The target is L-dopachrome isomerase from the nematode Steinernema. Its binding site is a mostly helical surface on which a nonpolar patch is bordered by charged side chains, many of them glutamates.

Target sequence: MPLCIIDTNATKFSPDLPARLIVLLAERFNKPEKTVMIEINTKKTFFHRGGAPCAYVQCRALQNISREENAKTAELLNEIVAECLAIHRTRIFIEFVKVKCDDLAVGGNLLENPGAVFEG

Starting design, a 64-residue minibinder: RRLSEADVARADRLARRRLGDPKRKLIRAVRLGRRTVVFMYAGNLVVTATLEGDTLTLSVRERQ

Computed backbone of the complex, before any changes:
Amino acid sequence: MPLCIIDTNATKFSPDLPARLIVLLAERFNKPEKTVMIEINTKKTFFHRGGAPCAYVQCRALQNISREENAKTAELLNEIVAECLAIHRTRIFIEFVKVKCDDLAVGGNLLENPGAVFEG
Amino acid sequence: RRLSEADVARADRLARRRLGDPKRKLIRAVRLGRRTVVFMYAGNLVVTATLEGDTLTLSVRERQ
């Protein structure tokens, strides 16, 4: 955790998309790259003002979720997604969700704090 | 405006100078957008460079 989920009617993405997302999220949320999760769902049936390319992005993290921090993350995330999926910048929607340690378990254990990394 | 190859090369040189080690090995560079690149150097040092006009703003951190 952090987690980025992309849902889109785009059919493919440039091969550097996962690496760029991992580095961005690691930096923005101050977490090791190995803790970042990326899910990319292409070829979805997706309508928003028609059927032109569009993406909905969920960005979930334990910290650095606020109006000020989200604005910084959204700018870069939107540019990466637009470029890698060939989607116009105005057709990319990003939802930010702050996740509580009390609401996240890894390996059957709740996180102790936002910076924790479980080894198993 | 967008980071050119020359802008990235200049940012790399400035980053090494900022680190006090002009010969430090670059492990990888990852472009995050039109104006932002992240450099990862030997010794777990990370430098983020952002272009505003012709000015490069650098920030330094240790990789976790």
């Amino acid at each position: 955790m952090p987690l980025c989920i992309i849902d889109t009617n785009a059919t493919k993405f440039s091969p550097d998309l996962p690496a760029r997302l991992i580095v961005l999220l690691a930096e923005r949320f101050n977490k090791p790259e190995k803790t970042v999760m990326i899910e990319i769902n292409t070829k979805k049936t997706f309508f928003h003002r028609g059927g032109a390319p569009c993406a909905y992005v969920q960005c979930r993290a334990l910290q650095n979720i606020s109006r000020e921090e989200n604005a910084k993350t959204a700018e870069l995330l939107n540019e990466i997604v637009a470029e890698c999926l060939a989607i116009h910048r105005t057709r990319i929607f990003i939802e930010f969700v702050k996740v509580k340690c009390d609401d996240l378990a890894v390996g059957g254990n709740l996180l102790e704090n936002p910076g924790a990394v479980f080894e198993g | 405006r967008r980071l050119s190859e020359a802008d990235v090369a200049r940012a790399d040189r400035l980053a090494r100078r900022r680190l006090g080690d002009p010969k430090r090995k670059l492990i990888r560079a990852v472009r995050l957008g039109r104006r932002t690149v992240v450099f990862m150097y030997a010794g777990n040092l990370v430098v983020t460079a952002t272009l505003e006009g012709d000015t490069l703003t650098l920030s330094v951190r240790e990789r976790q």

In the starting model, binder residues V30, L32, V38 and M40 gather around target V23. Binder R28 forms a salt bridge with target E33, and hydrogen bonds reach target R20, E27 and E79. All structures here, and every gain, loss or lack of effect, are computed rather than measured. Each mutant is compared with the reference, the best design up to that point.

The swap A29S is computed to be neutral. Neither alanine nor serine makes a lasting contact from this position in the binder's first strand, so the added hydroxyl has no evident partner on the target. The reference is unchanged.

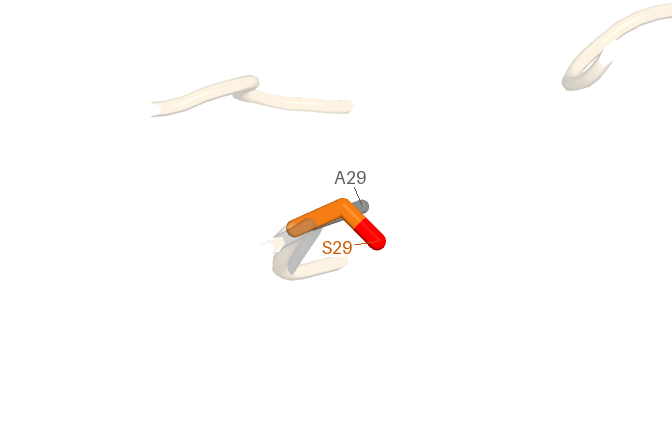
Close-up of A29S, with the old side chain in gray and the new in orange; target residues, blue in these views, are too distant to appear here. Here and below, any dashes link polar atoms that lie close in one sampled model; the discussion ignores those that don't recur across predictions.

R2K is likewise computed to make no difference, and it is not kept. The arginine, in a loop at the binder's N terminus, only grazes target E83. Lysine preserves the charge but has no stable contact, which suggests that the original touch contributes little.

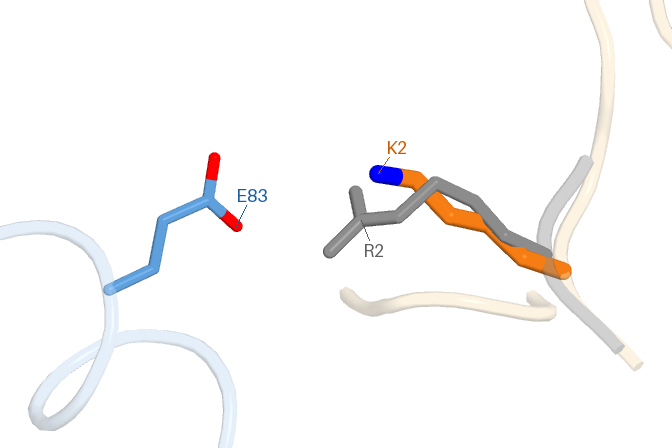
Close-up of R2K with target E83.

L32F is computed to be strongly unfavorable. From the first strand, the reference leucine rests against target V23, L24 and I80, whereas the mutant cannot be placed reliably on the target. A rigid aromatic ring is probably too bulky for this nonpolar patch, and leucine stays.

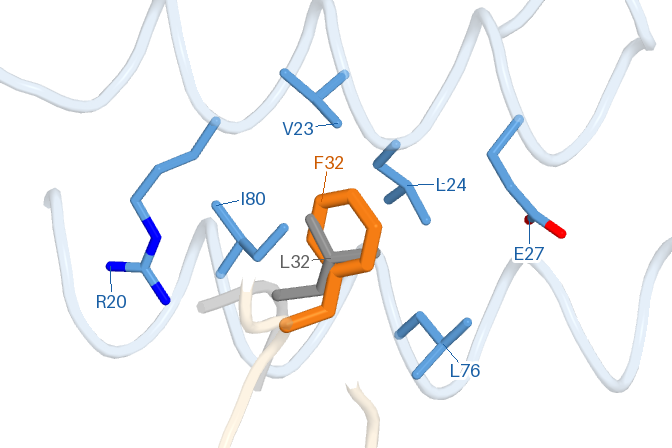
Close-up of L32F among target residues including V23, L24 and I80.

At the same position, L32M is also computed to be strongly unfavorable. The leucine's packing gives way to an uncertain binding mode, although methionine is nonpolar too. Its longer, more flexible chain may fill the space less well than a compact, branched one, so hydrophobicity alone seems insufficient.

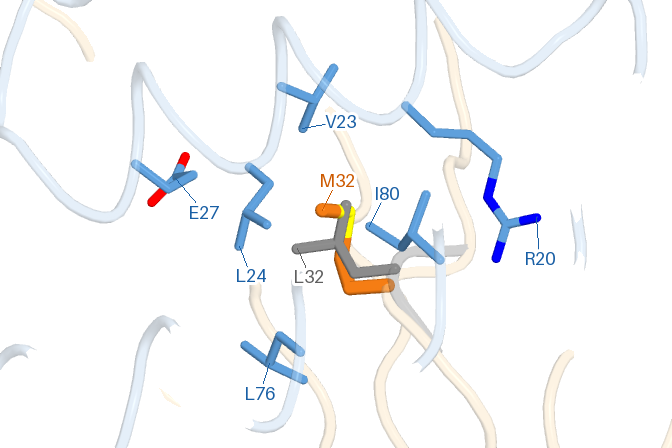
Close-up of L32M, with target V23, L24, L76 and I80 among its neighbors.

For I27K, the computed effect is neutral. This first-strand position does not engage the target consistently with either side chain, which may explain why it tolerates a new charge. The reference keeps isoleucine.

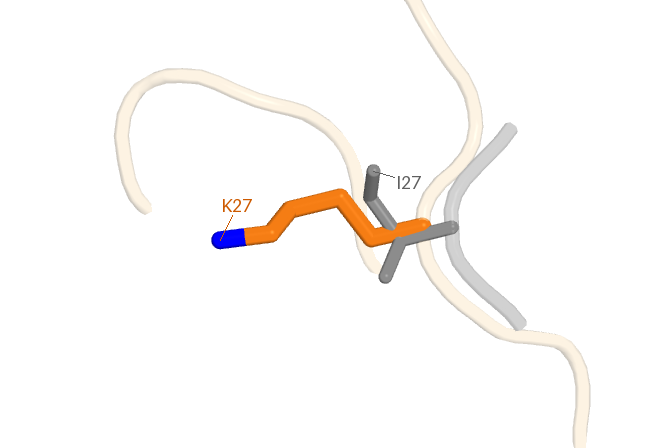
Close-up of I27K, with no target residue near enough to draw.

The V30F mutant is computed to be highly unfavorable and is discarded. Valine, in the first strand, lies against target R20 and V23, but with phenylalanine no dependable arrangement of the complex emerges. The strand likely runs too close to the target helix to admit a large ring.

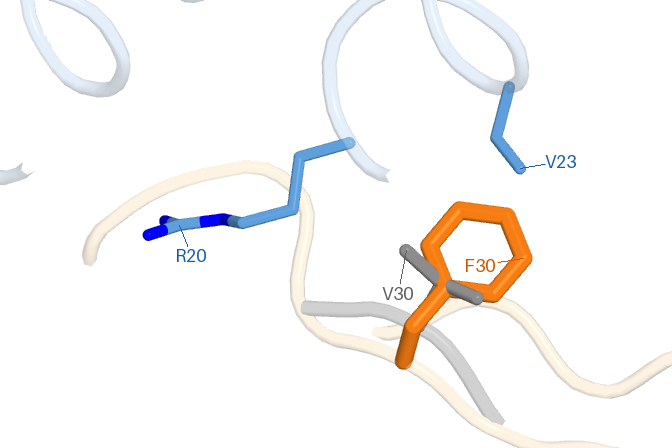
Close-up of V30F, laid onto the earlier design's pose, with target R20 and V23.

R34Y is computed to be favorable. The arginine in this binder loop makes a backbone hydrogen bond with target E79, and tyrosine keeps that bond while also packing against the glutamate. The ring plausibly covers the nonpolar carbons of E79, a surface that even a charged residue offers. This mutant becomes the reference.

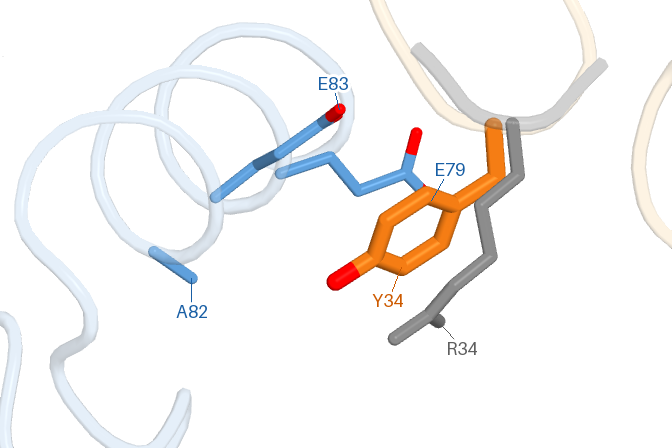
Close-up of R34Y with target E79, A82 and E83.

At the binder's C terminus, Q64R is computed to be neutral and is not adopted. Glutamine leans on target P32, while arginine only brushes it. Close packing at this edge of the site therefore appears to matter little.

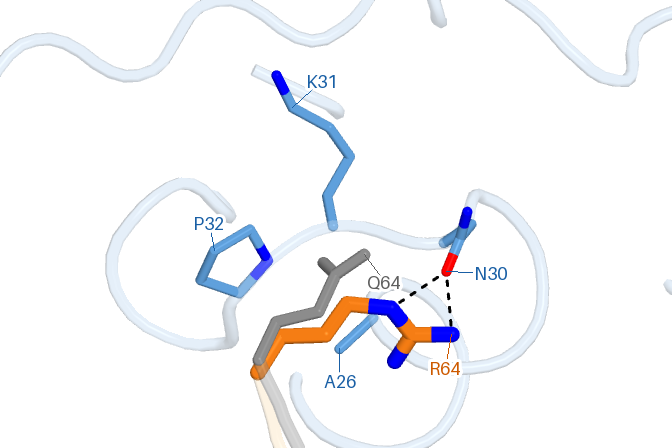
Close-up of Q64R with target A26, N30, K31 and P32.

The swap Y34E is computed to be unfavorable. The backbone hydrogen bond to target E79 survives, but the packing supplied by tyrosine disappears. The swap also brings a negative charge near target E79 and E83, where repulsion may add to the cost. Y34 is retained.

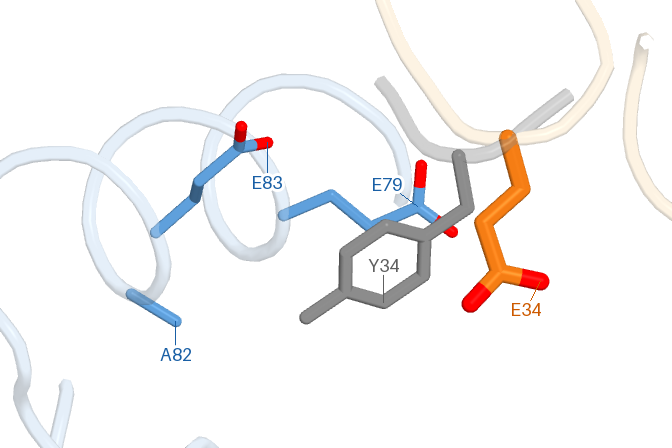
Close-up of Y34E beside target E79, A82 and E83.

With E5A, the computed outcome is essentially unchanged, and the reference stands. The residue lies in the binder's first helix and has no persistent target contact before or after the swap, so its charge seems unimportant to the interface.

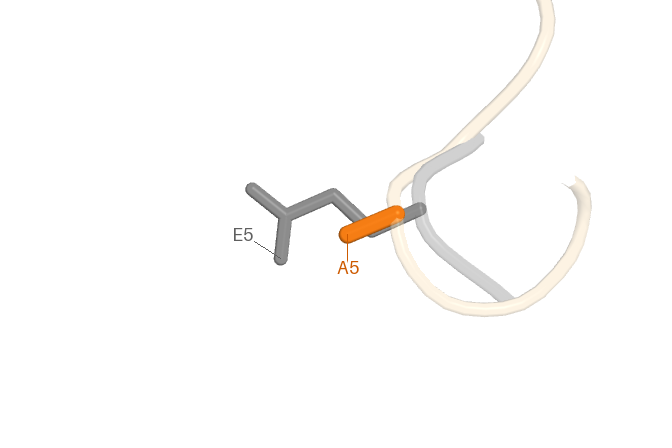
Close-up of E5A, with no target residue within drawing range.

L32I is computed to be favorable. In the current reference, leucine contacts target V23 and L24. Isoleucine keeps both and adds target E27, against which binder T48 now packs as well. Since the two side chains are isomers, the gain probably comes from shape: branching at the beta carbon suits a strand and redistributes the same bulk. I32 is carried forward with Y34.

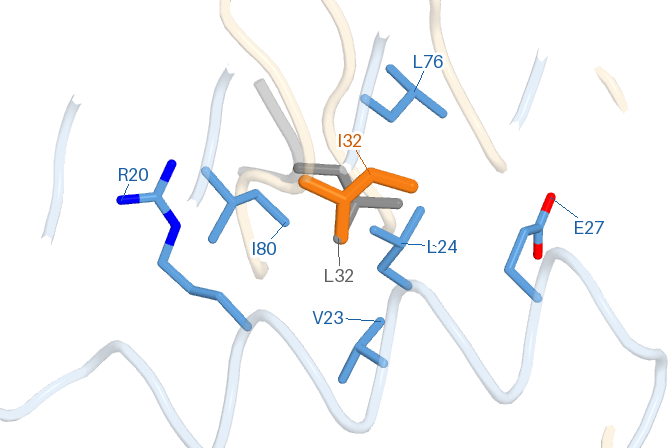
Close-up of L32I among target residues including V23, L24 and E27.

The effect of R31P is computed to be neutral. Proline preserves this first-strand position's backbone hydrogen bond to target R20 and adds packing on that residue, while binder Q64 gains contact with target K31. The extra contacts bring no evident benefit, perhaps because proline is poorly suited to a strand. R31 remains.

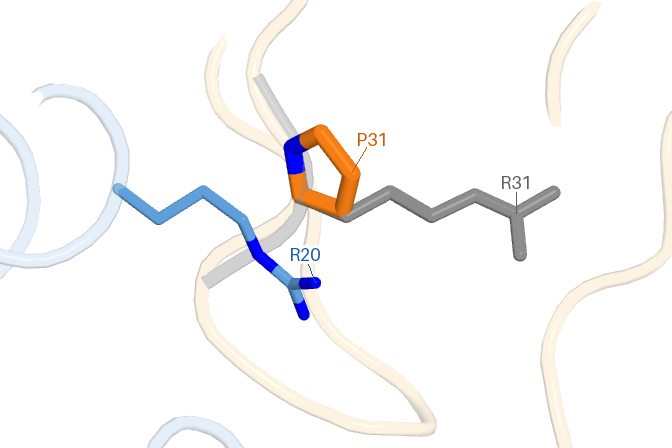
Close-up of R31P with target R20.

G33L is computed to be markedly unfavorable. The first-strand glycine lightly touches target L76, E79 and I80, and with leucine the binder has no well-defined placement. Such light contact need not mean spare room: glycine may be what lets the backbone approach so closely, and it is kept.

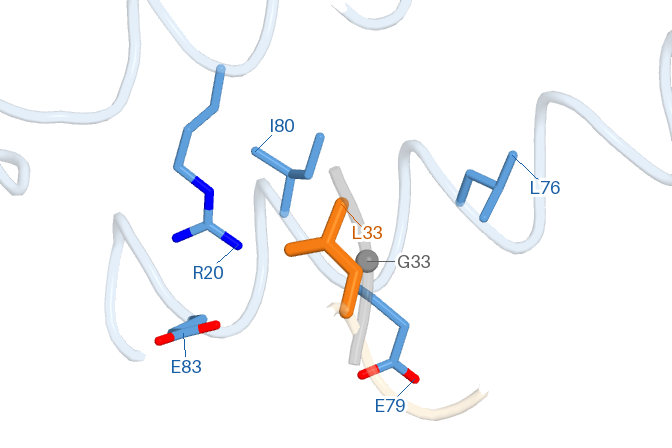
Close-up of G33L near target residues including L76, E79 and I80.

In the binder's third strand, T48Y is computed to be very unfavorable. Threonine both hydrogen bonds to target E27 and packs against it, whereas the mutant yields no trustworthy model of the complex. Tyrosine also has a hydroxyl, but holds it much farther out, on a ring that probably does not fit. The reference keeps T48.

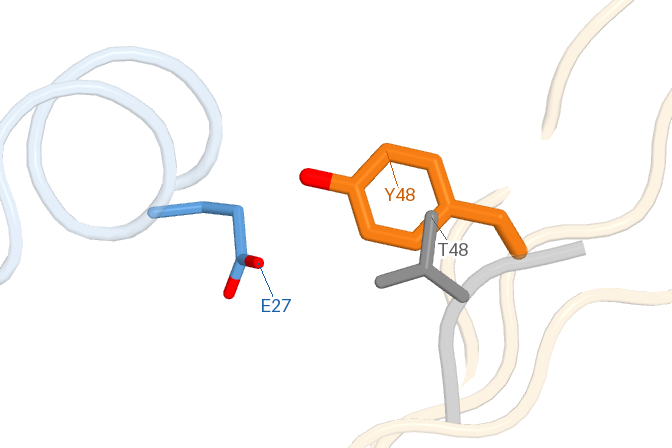
Close-up of T48Y with target E27.

The V46N mutant is computed to be favorable. Valine at this third-strand position has no regular partner on the target, but asparagine hydrogen bonds to target E27 and lies against it. Binder V38 and R61 also gain packing on E27, and R61 gains a hydrogen bond to target N30, while T48 loses its packing on E27. An amide is a good donor for a carboxylate, though the benefit may come partly from these neighboring adjustments. N46 joins I32 and Y34 in the reference.

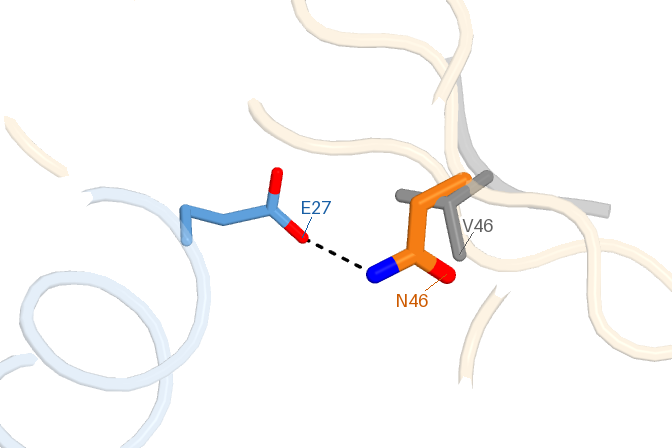
Close-up of V46N with target E27.

I32V is computed to be unfavorable, so isoleucine stays. In this reference isoleucine contacts target V23 and L24, and valine does the same, so the contacts do not explain the loss. Valine keeps the beta branch but is one carbon smaller and may fill the space less completely.

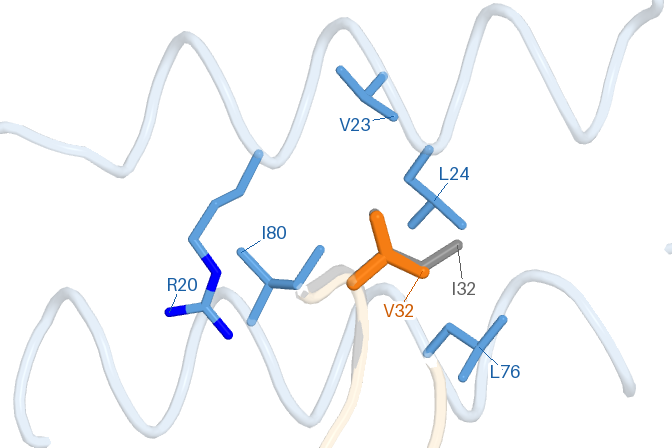
Close-up of I32V among target residues including V23, L24 and I80.

The best design overall combines L32I, R34Y and V46N. It is computed to be far more favorable than the starting design, and its interface is predicted with confidence.

Final sequence: RRLSEADVARADRLARRRLGDPKRKLIRAVRIGYRTVVFMYAGNLNVTATLEGDTLTLSVRERQ

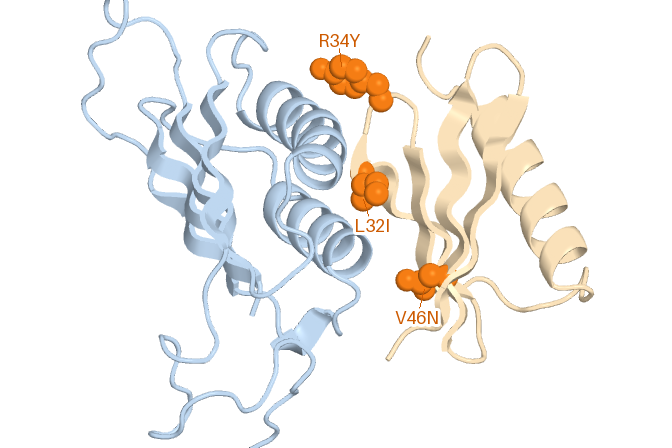
The whole final complex, with the target in pale blue, the binder in pale orange and the side chains that differ from the start as orange spheres.

Against this target, the predictions favor a closely fitted nonpolar center, with binder V30, I32, V38 and M40 surrounding target V23. Position 32 does best with isoleucine, since leucine and valine are less favorable and phenylalanine and methionine are strongly disfavored. Beside it, the models prefer a small valine at position 30 and glycine at 33. At 34 they prefer a tyrosine that packs on target E79 over either charged residue examined.

Around this center, the predictions favor compact hydrogen-bond donors, N46 and T48, facing target E27. The final model also holds salt bridges from binder R28, R35 and R61 to target E33, E75 and E27, respectively, although no mutant tests their individual worth. The swaps examined at binder positions 2, 5, 27, 29, 31 and 64 have little computed effect. What the predictions advise avoiding is added bulk at positions 30, 33 and 48, an aromatic, unbranched or undersized side chain at 32, and a negative charge at 34.